Client: The target is carbon monoxide dehydrogenase subunit G from Candidatus Sysuiplasma superficiale.

Target sequence: MKFTGEFEVKADAGSVFDFLTDAHRMASLVPDVENMEVTESGDIRMTVRVGLSFIKGRFNLRMRILNRIPKSHAEIQGNGSGSGSSVDFHGYCDISEEQGRSRVKWSADVTIGGLAATMGSRMVQNASEKYIAQLVESFRKAFEK

Starting minibinder: NEEDEILKEFLMGVVEEMKDLIEQVKEKVGEEAVKEVEERLRAIEDFIKNNKINKEIQKAIARELEELEEKLESILNQ

Here is the predicted structure of the unmutated complex.
Amino acid sequence: MKFTGEFEVKADAGSVFDFLTDAHRMASLVPDVENMEVTESGDIRMTVRVGLSFIKGRFNLRMRILNRIPKSHAEIQGNGSGSGSSVDFHGYCDISEEQGRSRVKWSADVTIGGLAATMGSRMVQNASEKYIAQLVESFRKAFEK
Amino acid sequence: NEEDEILKEFLMGVVEEMKDLIEQVKEKVGEEAVKEVEERLRAIEDFIKNNKINKEIQKAIARELEELEEKLESILNQ
Repeated sequence: MKFTGEFEVKADAGSVFDFLTDAHRMASLVPDVENMEVTESGDIRMTVRVGLSFIKGRFNLRMRILNRIPKSHAEIQGNGSGSGSSVDFHGYCDISEEQGRSRVKWSADVTIGGLAATMGSRMVQNASEKYIAQLVESFRKAFEK
Repeated sequence: NEEDEILKEFLMGVVEEMKDLIEQVKEKVGEEAVKEVEERLRAIEDFIKNNKINKEIQKAIARELEELEEKLESILNQ
């Protein structure tokens, strides 16, 4: 499944990039993070409790931020599993700055496995869109005055 | 067993989501419009609670729930 979107924030591209590539700040936007660590190699490991629709329970996530271009671009790649389901994901953000604002264009490729994959693609896509929308809104609020 | 419990927990999560969706649609289009969907969901819920669930049964129930969700969207968009 592929998801895309864009949003604007009232902040410079450097501030947006620093936030997007700060594992601890980004984790603060995720609902119900039970623990999180960043290894010396930069790998991010998280346990989150998901309660969105039929996707419930503890998920163990592993991810890495890749291909950083300061103020401009970053990528994320990872996987997770929990409650009989699995996810693999790869995403990126492109940041541009105009007139004192930053525009963030983002894309994510998501592959769902296990129990969640037995539901039709419509239900899985709708649940995913709801979760992603929550994350995007939380990010925007972090820059709102 | 553990498989049965895991599959039931998953399916009951879908049933809970369907109940919330039905309430949202009901508020917009009224009780009568969603009555058949509510009755079918209740029957599915009762089946899940009263029977052993294996992987084949889980997939069949998931398909039924997807059909109900499609029906709700059709009702909402009329």

Consultant: Every structure and outcome here is a computed prediction, with no measured affinity behind it.

Client: The binder's Lys59, on helix 3, has no steady contact with the target. Where does Lys59→Gln land relative to the starting design, our first reference?

Consultant: On par, by prediction. Gln59 makes no lasting contact either, so the lost charge seems unimportant.

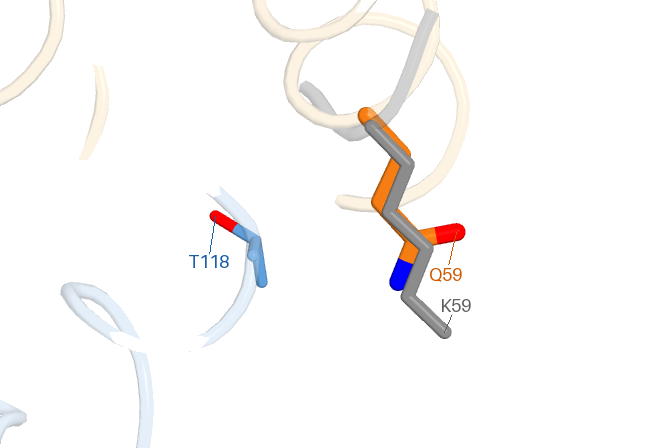
Lys59→Gln near target Thr118, with the old side chain gray, the new one orange and target residues blue. Throughout, dashed lines are the polar contacts of just the one model drawn; a bond that most other predictions lack is treated as absent in the text.

Client: Phe10, on binder helix 1, rests against the target's Phe54, Leu115, Ala116 and Met119. Does Phe10→Tyr tend to improve or spoil binding?

Consultant: It is predicted to spoil it. No reliable bound structure emerges, but a hydroxyl may be hard to accommodate in such nonpolar surroundings.

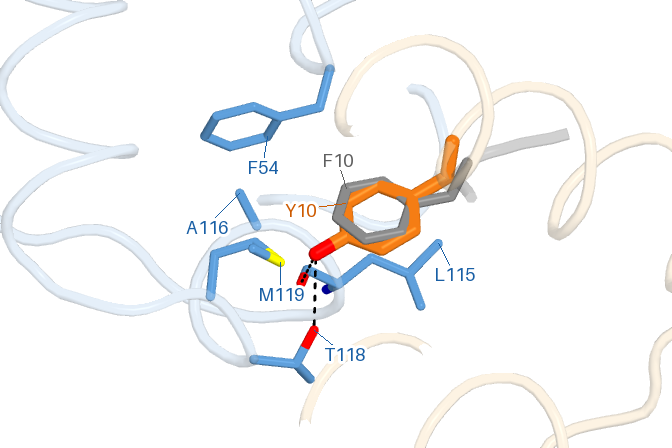
Phe10→Tyr with target Phe54, Leu115, Ala116 and Met119.

Client: The binder's Ile6, on helix 1, only grazes target Leu115. Is the Ile6→Val candidate a poorer binder than the reference?

Consultant: No, it is modelled as equivalent. Valine grazes Leu115 too, so the extra carbon probably contributes little.

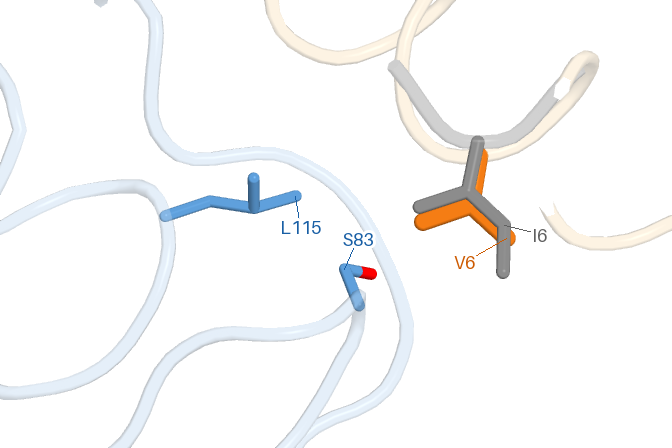
Ile6→Val with target Ser83 and Leu115.

Client: Imagine changing only Phe10→Leu, replacing the binder ring that meets the target's hydrophobic patch. How would affinity compare?

Consultant: Predicted affinity is lower, and the placement on the target becomes uncertain. Leucine is hydrophobic but smaller and branched, which suggests that shape matters too.

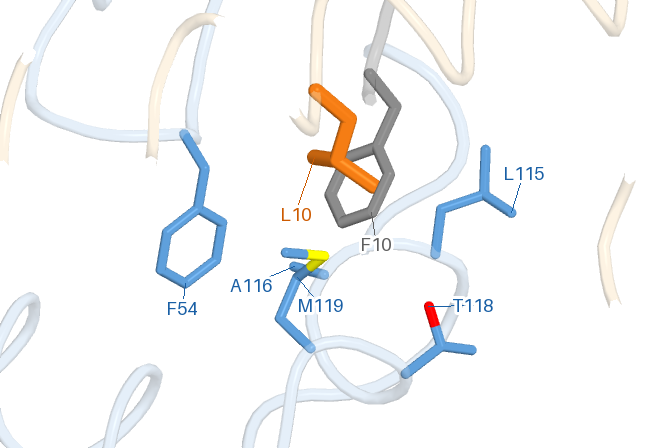
Phe10→Leu with target Phe54, Leu115, Ala116 and Met119.

Client: Could Phe10→Trp, at that same patch, give the binder a tighter hold?

Consultant: No, the expected hold is looser, again without a dependable binding arrangement. The double ring may be too bulky for the space phenylalanine fills.

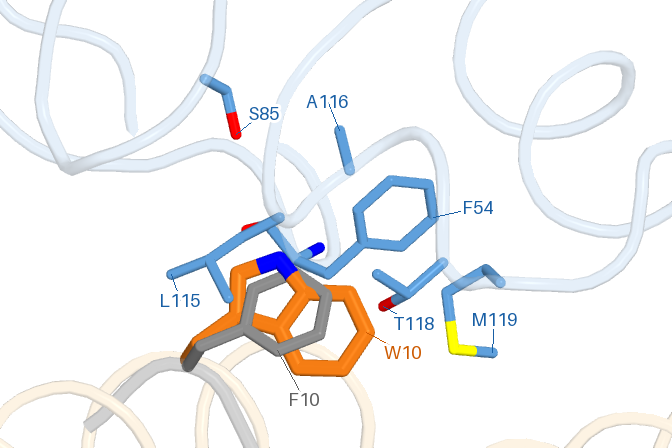
Phe10→Trp with target Phe54, Leu115, Ala116 and Met119.

Client: Glu66, on binder helix 3, lies against target Gly120. Where does Glu66→Gly land?

Consultant: Level with the reference in the predictions. The Gly120 contact disappears, so it apparently adds little in this design.

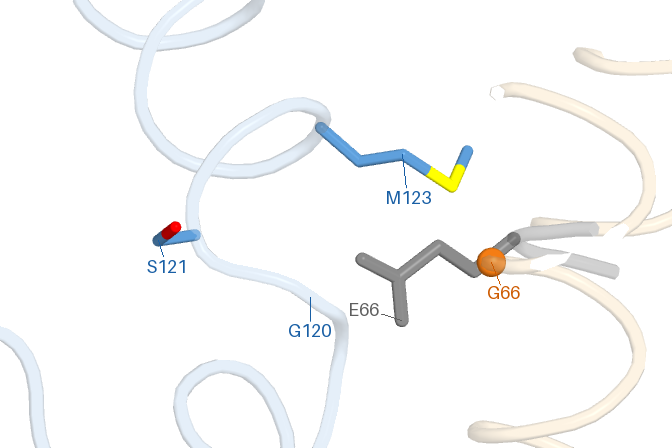
Glu66→Gly with target Gly120, Ser121 and Met123.

Client: The binder's Gly13, on helix 1, just brushes target Ser53 and Phe54. Does Gly13→Arg help or harm binding?

Consultant: It harms predicted binding and leaves the docking unclear. A long, positive side chain might crowd this target loop or be repelled by its Lys56.

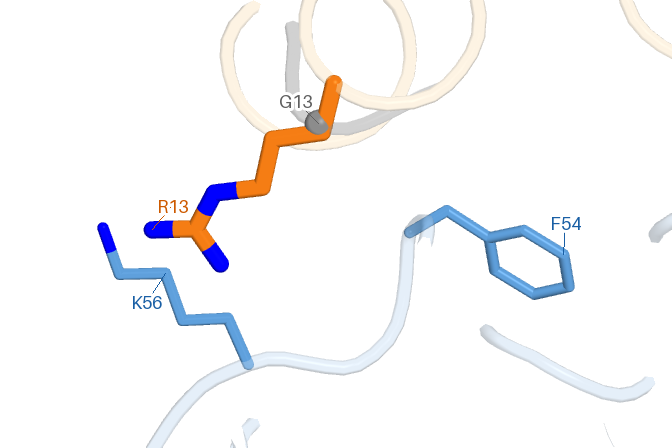
Gly13→Arg with target Phe54 and Lys56.

Client: Glu70, on binder helix 3, has no consistent partner on the target. Does Glu70→Gln make a poorer binder?

Consultant: No, the two are predicted to be equivalent. Gln70 finds no partner either, so this charge looks dispensable.

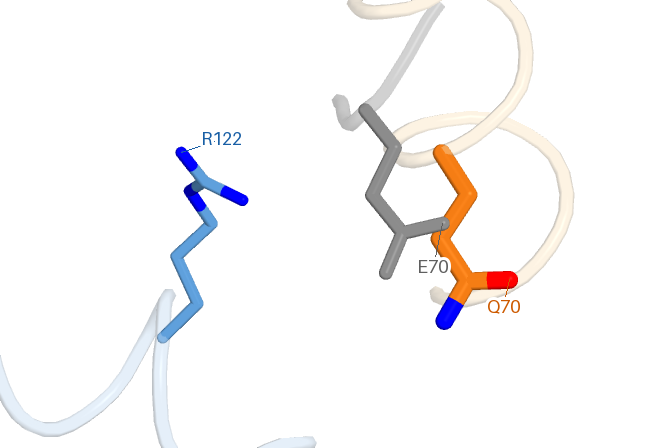
Glu70→Gln near target Arg122.

Client: Suppose the only mutation is Glu66→Lys, reversing the binder's charge beside target Gly120. How would affinity compare?

Consultant: Computed affinity is roughly unchanged. Lysine also leans on Gly120, and the site seems indifferent to the sign of the charge.

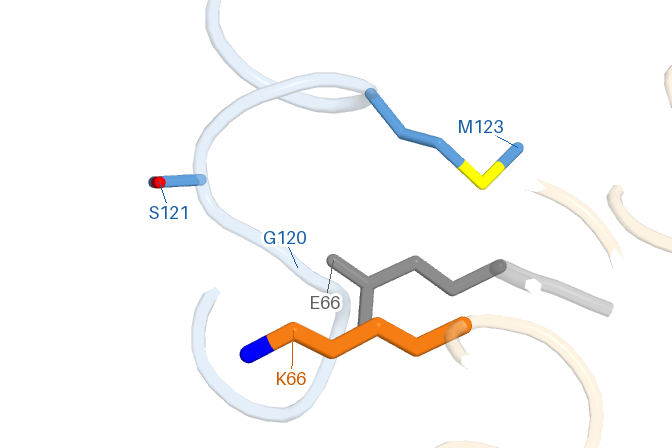
Glu66→Lys with target Gly120, Ser121 and Met123.

Client: Could Phe10→Glu tighten the hold where the binder's ring meets target Phe54, Leu115, Ala116 and Met119?

Consultant: No, the modelled hold loosens, and no trustworthy complex appears. Burying a carboxylate among nonpolar groups is likely to be costly.

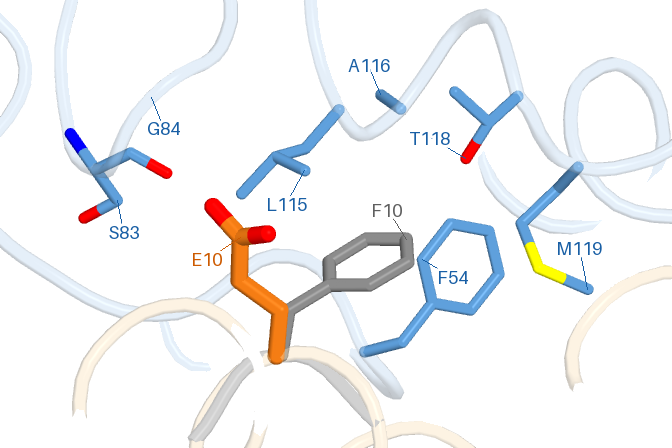
Phe10→Glu laid onto the reference's pose, with target Phe54, Leu115, Ala116 and Met119.

Client: Glu69, on binder helix 3, touches target Arg122 and Met123 and forms a salt bridge with that arginine. Where does Glu69→Tyr land?

Consultant: Above the reference in the predictions, so it takes over that role. Tyr69 gives up the salt bridge, still touches both residues and adds a hydrogen bond to target Asn126. The ring plausibly covers methionine better while its hydroxyl reaches a polar partner.

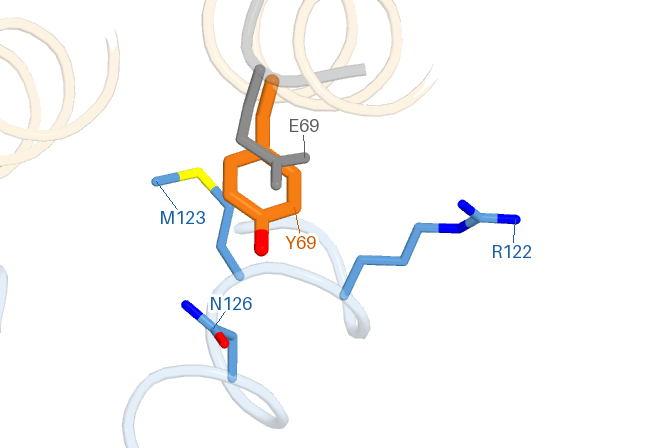
Glu69→Tyr with target Arg122, Met123 and Asn126.

Client: Glu17, on binder helix 1, contacts and hydrogen-bonds to target Ser53, and forms a salt bridge with target Lys130. Does Glu17→Ala improve or spoil binding?

Consultant: It improves predicted binding, and the new reference carries Ala17 with Tyr69. Alanine sits against target Phe54 and Ile55. Elsewhere, binder Phe10 loses contact with target Phe54, Ala62 with Thr118, and Tyr69 with Arg122. Perhaps a small nonpolar side chain lets the loop settle differently, outweighing the exposed polar bonds it sacrifices.

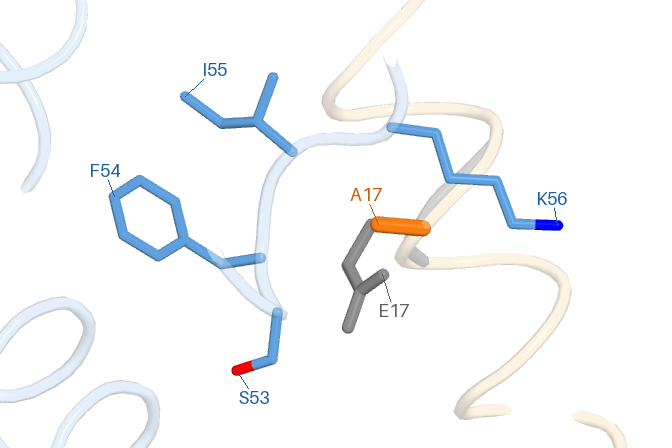
Glu17→Ala with the old binder laid onto the new pose, beside target Ser53, Phe54, Ile55 and Lys56.

Client: The binder's Phe10 now meets target Ile55, Leu115, Ala116 and Met119. Is the Phe10→Pro candidate a poorer binder?

Consultant: Yes, far poorer by prediction, with no credible bound position. Proline removes the aromatic ring and lacks the backbone NH a helix relies on, so it probably also distorts helix 1.

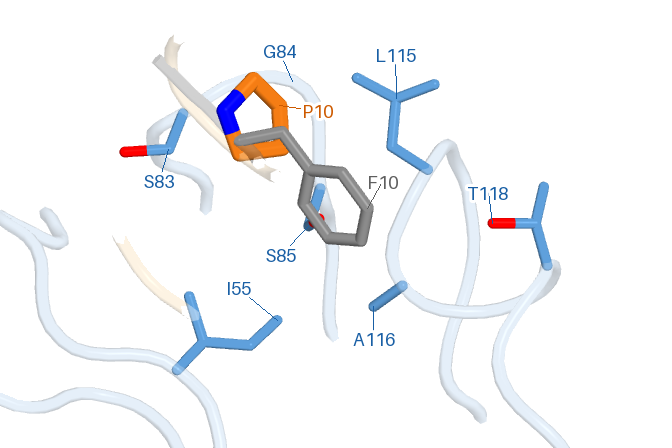
Phe10→Pro laid onto the reference's pose, with target Ile55, Leu115, Ala116 and Thr118.

Client: In this reference, binder Glu66 touches target Gly120 and hydrogen-bonds to its backbone. With Glu66→Thr alone, how would affinity compare?

Consultant: Predicted affinity is higher, and Thr66 joins the reference. It keeps both interactions, while binder Phe10 regains target Phe54 and Ala62 regains Thr118. A short polar side chain may seat the helices better, though its own contacts don't explain the gain.

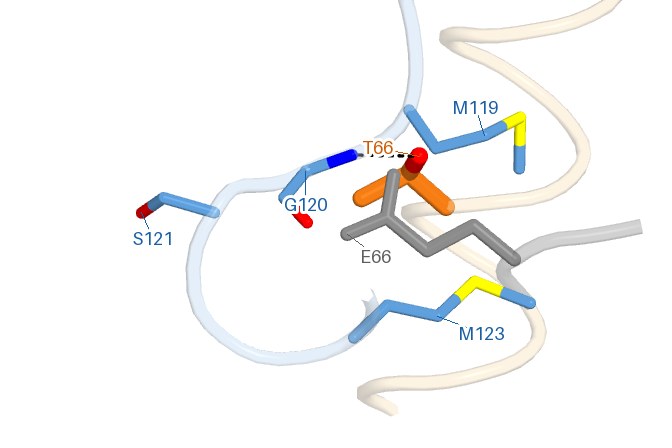
Glu66→Thr with target Met119, Gly120, Ser121 and Met123.

Client: The binder's Gly13 now only skims target Phe54. Could Gly13→Asn give a tighter hold?

Consultant: Yes, the modelled hold is tighter, so Asn13 is carried forward. It rests against target Lys56. A modest, neutral side chain may reach that loop without arginine's bulk or charge, although arginine was tried on an earlier reference.

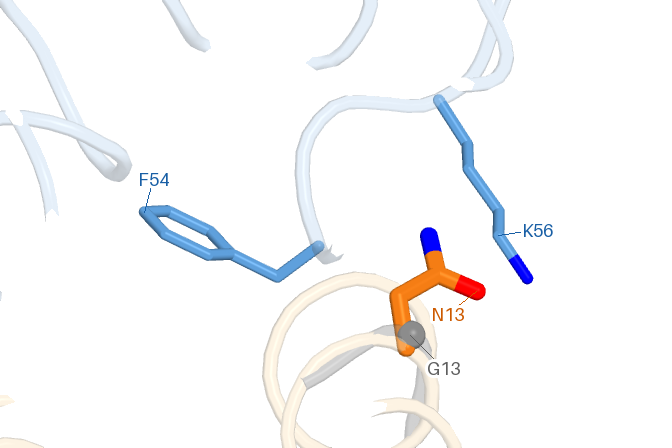
Gly13→Asn with target Phe54 and Lys56.

Client: Glu3, at the start of binder helix 1, makes no regular target contact. Where does Glu3→Tyr land?

Consultant: On par, as computed. Tyr3 also stays clear of the target, presumably leaving its ring nothing to grip.

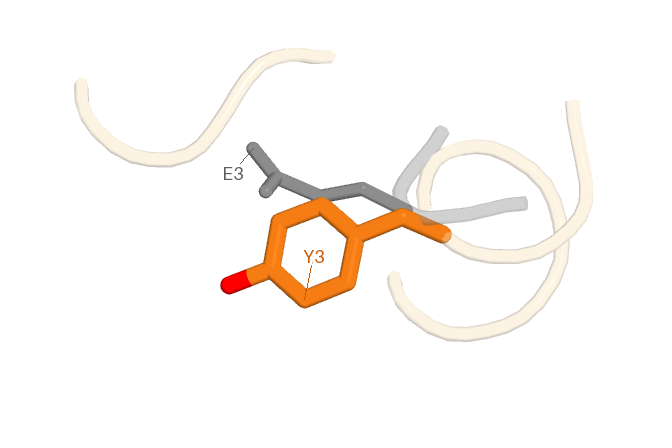
Glu3→Tyr, with no target residue close enough to draw.

Client: The binder's Phe10 is back against target Phe54, Leu115, Ala116 and Met119. Does Phe10→Met improve or spoil binding?

Consultant: It spoils predicted binding badly. Met10 keeps Leu115 and Met119 but loses Phe54 and Ala116, although binder Asn13 picks up Phe54. A slender, flexible chain apparently cannot span the patch as a flat ring does.

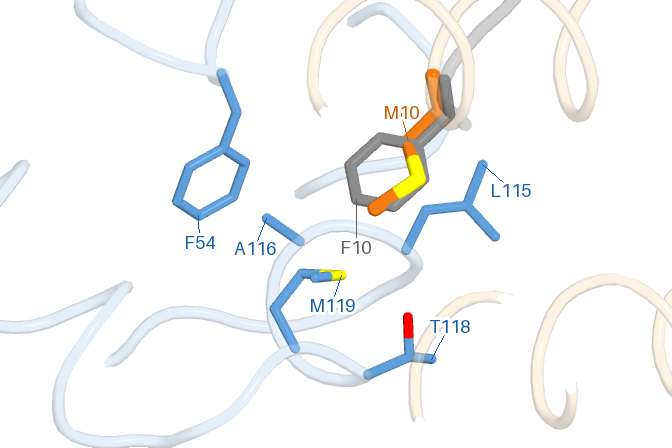
Phe10→Met with target Phe54, Leu115, Ala116 and Met119.

Client: Ser74, on binder helix 3, has no sustained contact with the target. Is the Ser74→Asp candidate a poorer binder?

Consultant: No, it is expected to be equivalent. Asp74 likewise has no partner, so the added charge probably goes unfelt.

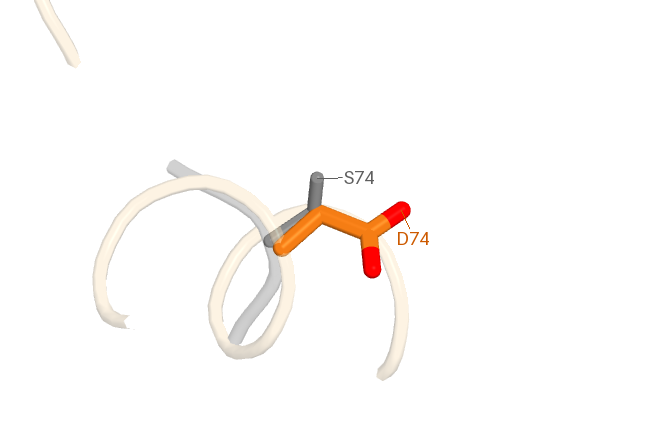
Ser74→Asp, with no target residue close enough to draw.

Client: Which design is best overall, and what does this target want from a binder?

Consultant: The best carries Gly13→Asn/Glu17→Ala/Glu66→Thr/Glu69→Tyr. Its predicted binding is far better than the starting design's, and its interface is modelled with confidence.

Its sequence is: NEEDEILKEFLMNVVEAMKDLIEQVKEKVGEEAVKEVEERLRAIEDFIKNNKINKEIQKAIARELTELYEKLESILNQ

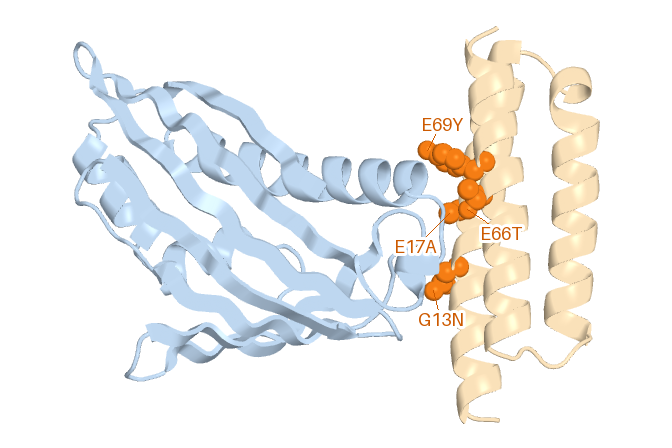
The whole final complex, with the target pale blue, the binder pale orange and the mutated side chains as orange spheres.

Consultant: Above all, the predictions favor phenylalanine at binder position 10, spanning target Phe54, Leu115, Ala116 and Met119. The binder's Leu7 and Val14 extend that hydrophobic face. Along the target's Ser53 to Lys56 loop, they favor a modest, neutral asparagine at position 13 and a small, nonpolar alanine at 17.

On helix 3, they favor threonine at 66, bonded to the target's Gly120 backbone, and tyrosine at 69, against target Met123 and bonded to Asn126. Binder Gln58 hydrogen-bonds to target Thr118, Ala62 touches that same threonine, and Glu73 pairs with target Arg122, though those three positions, like 7 and 14, are untested.

The predictions argue against arginine at 13 and every replacement tried for Phe10, even aromatic or hydrophobic ones. They offer little reward for the mutations at peripheral positions 3, 6, 59, 70 and 74. Nor is every salt bridge worth protecting, since predicted binding improves at both 17 and 69 when a glutamate gives way to an uncharged side chain.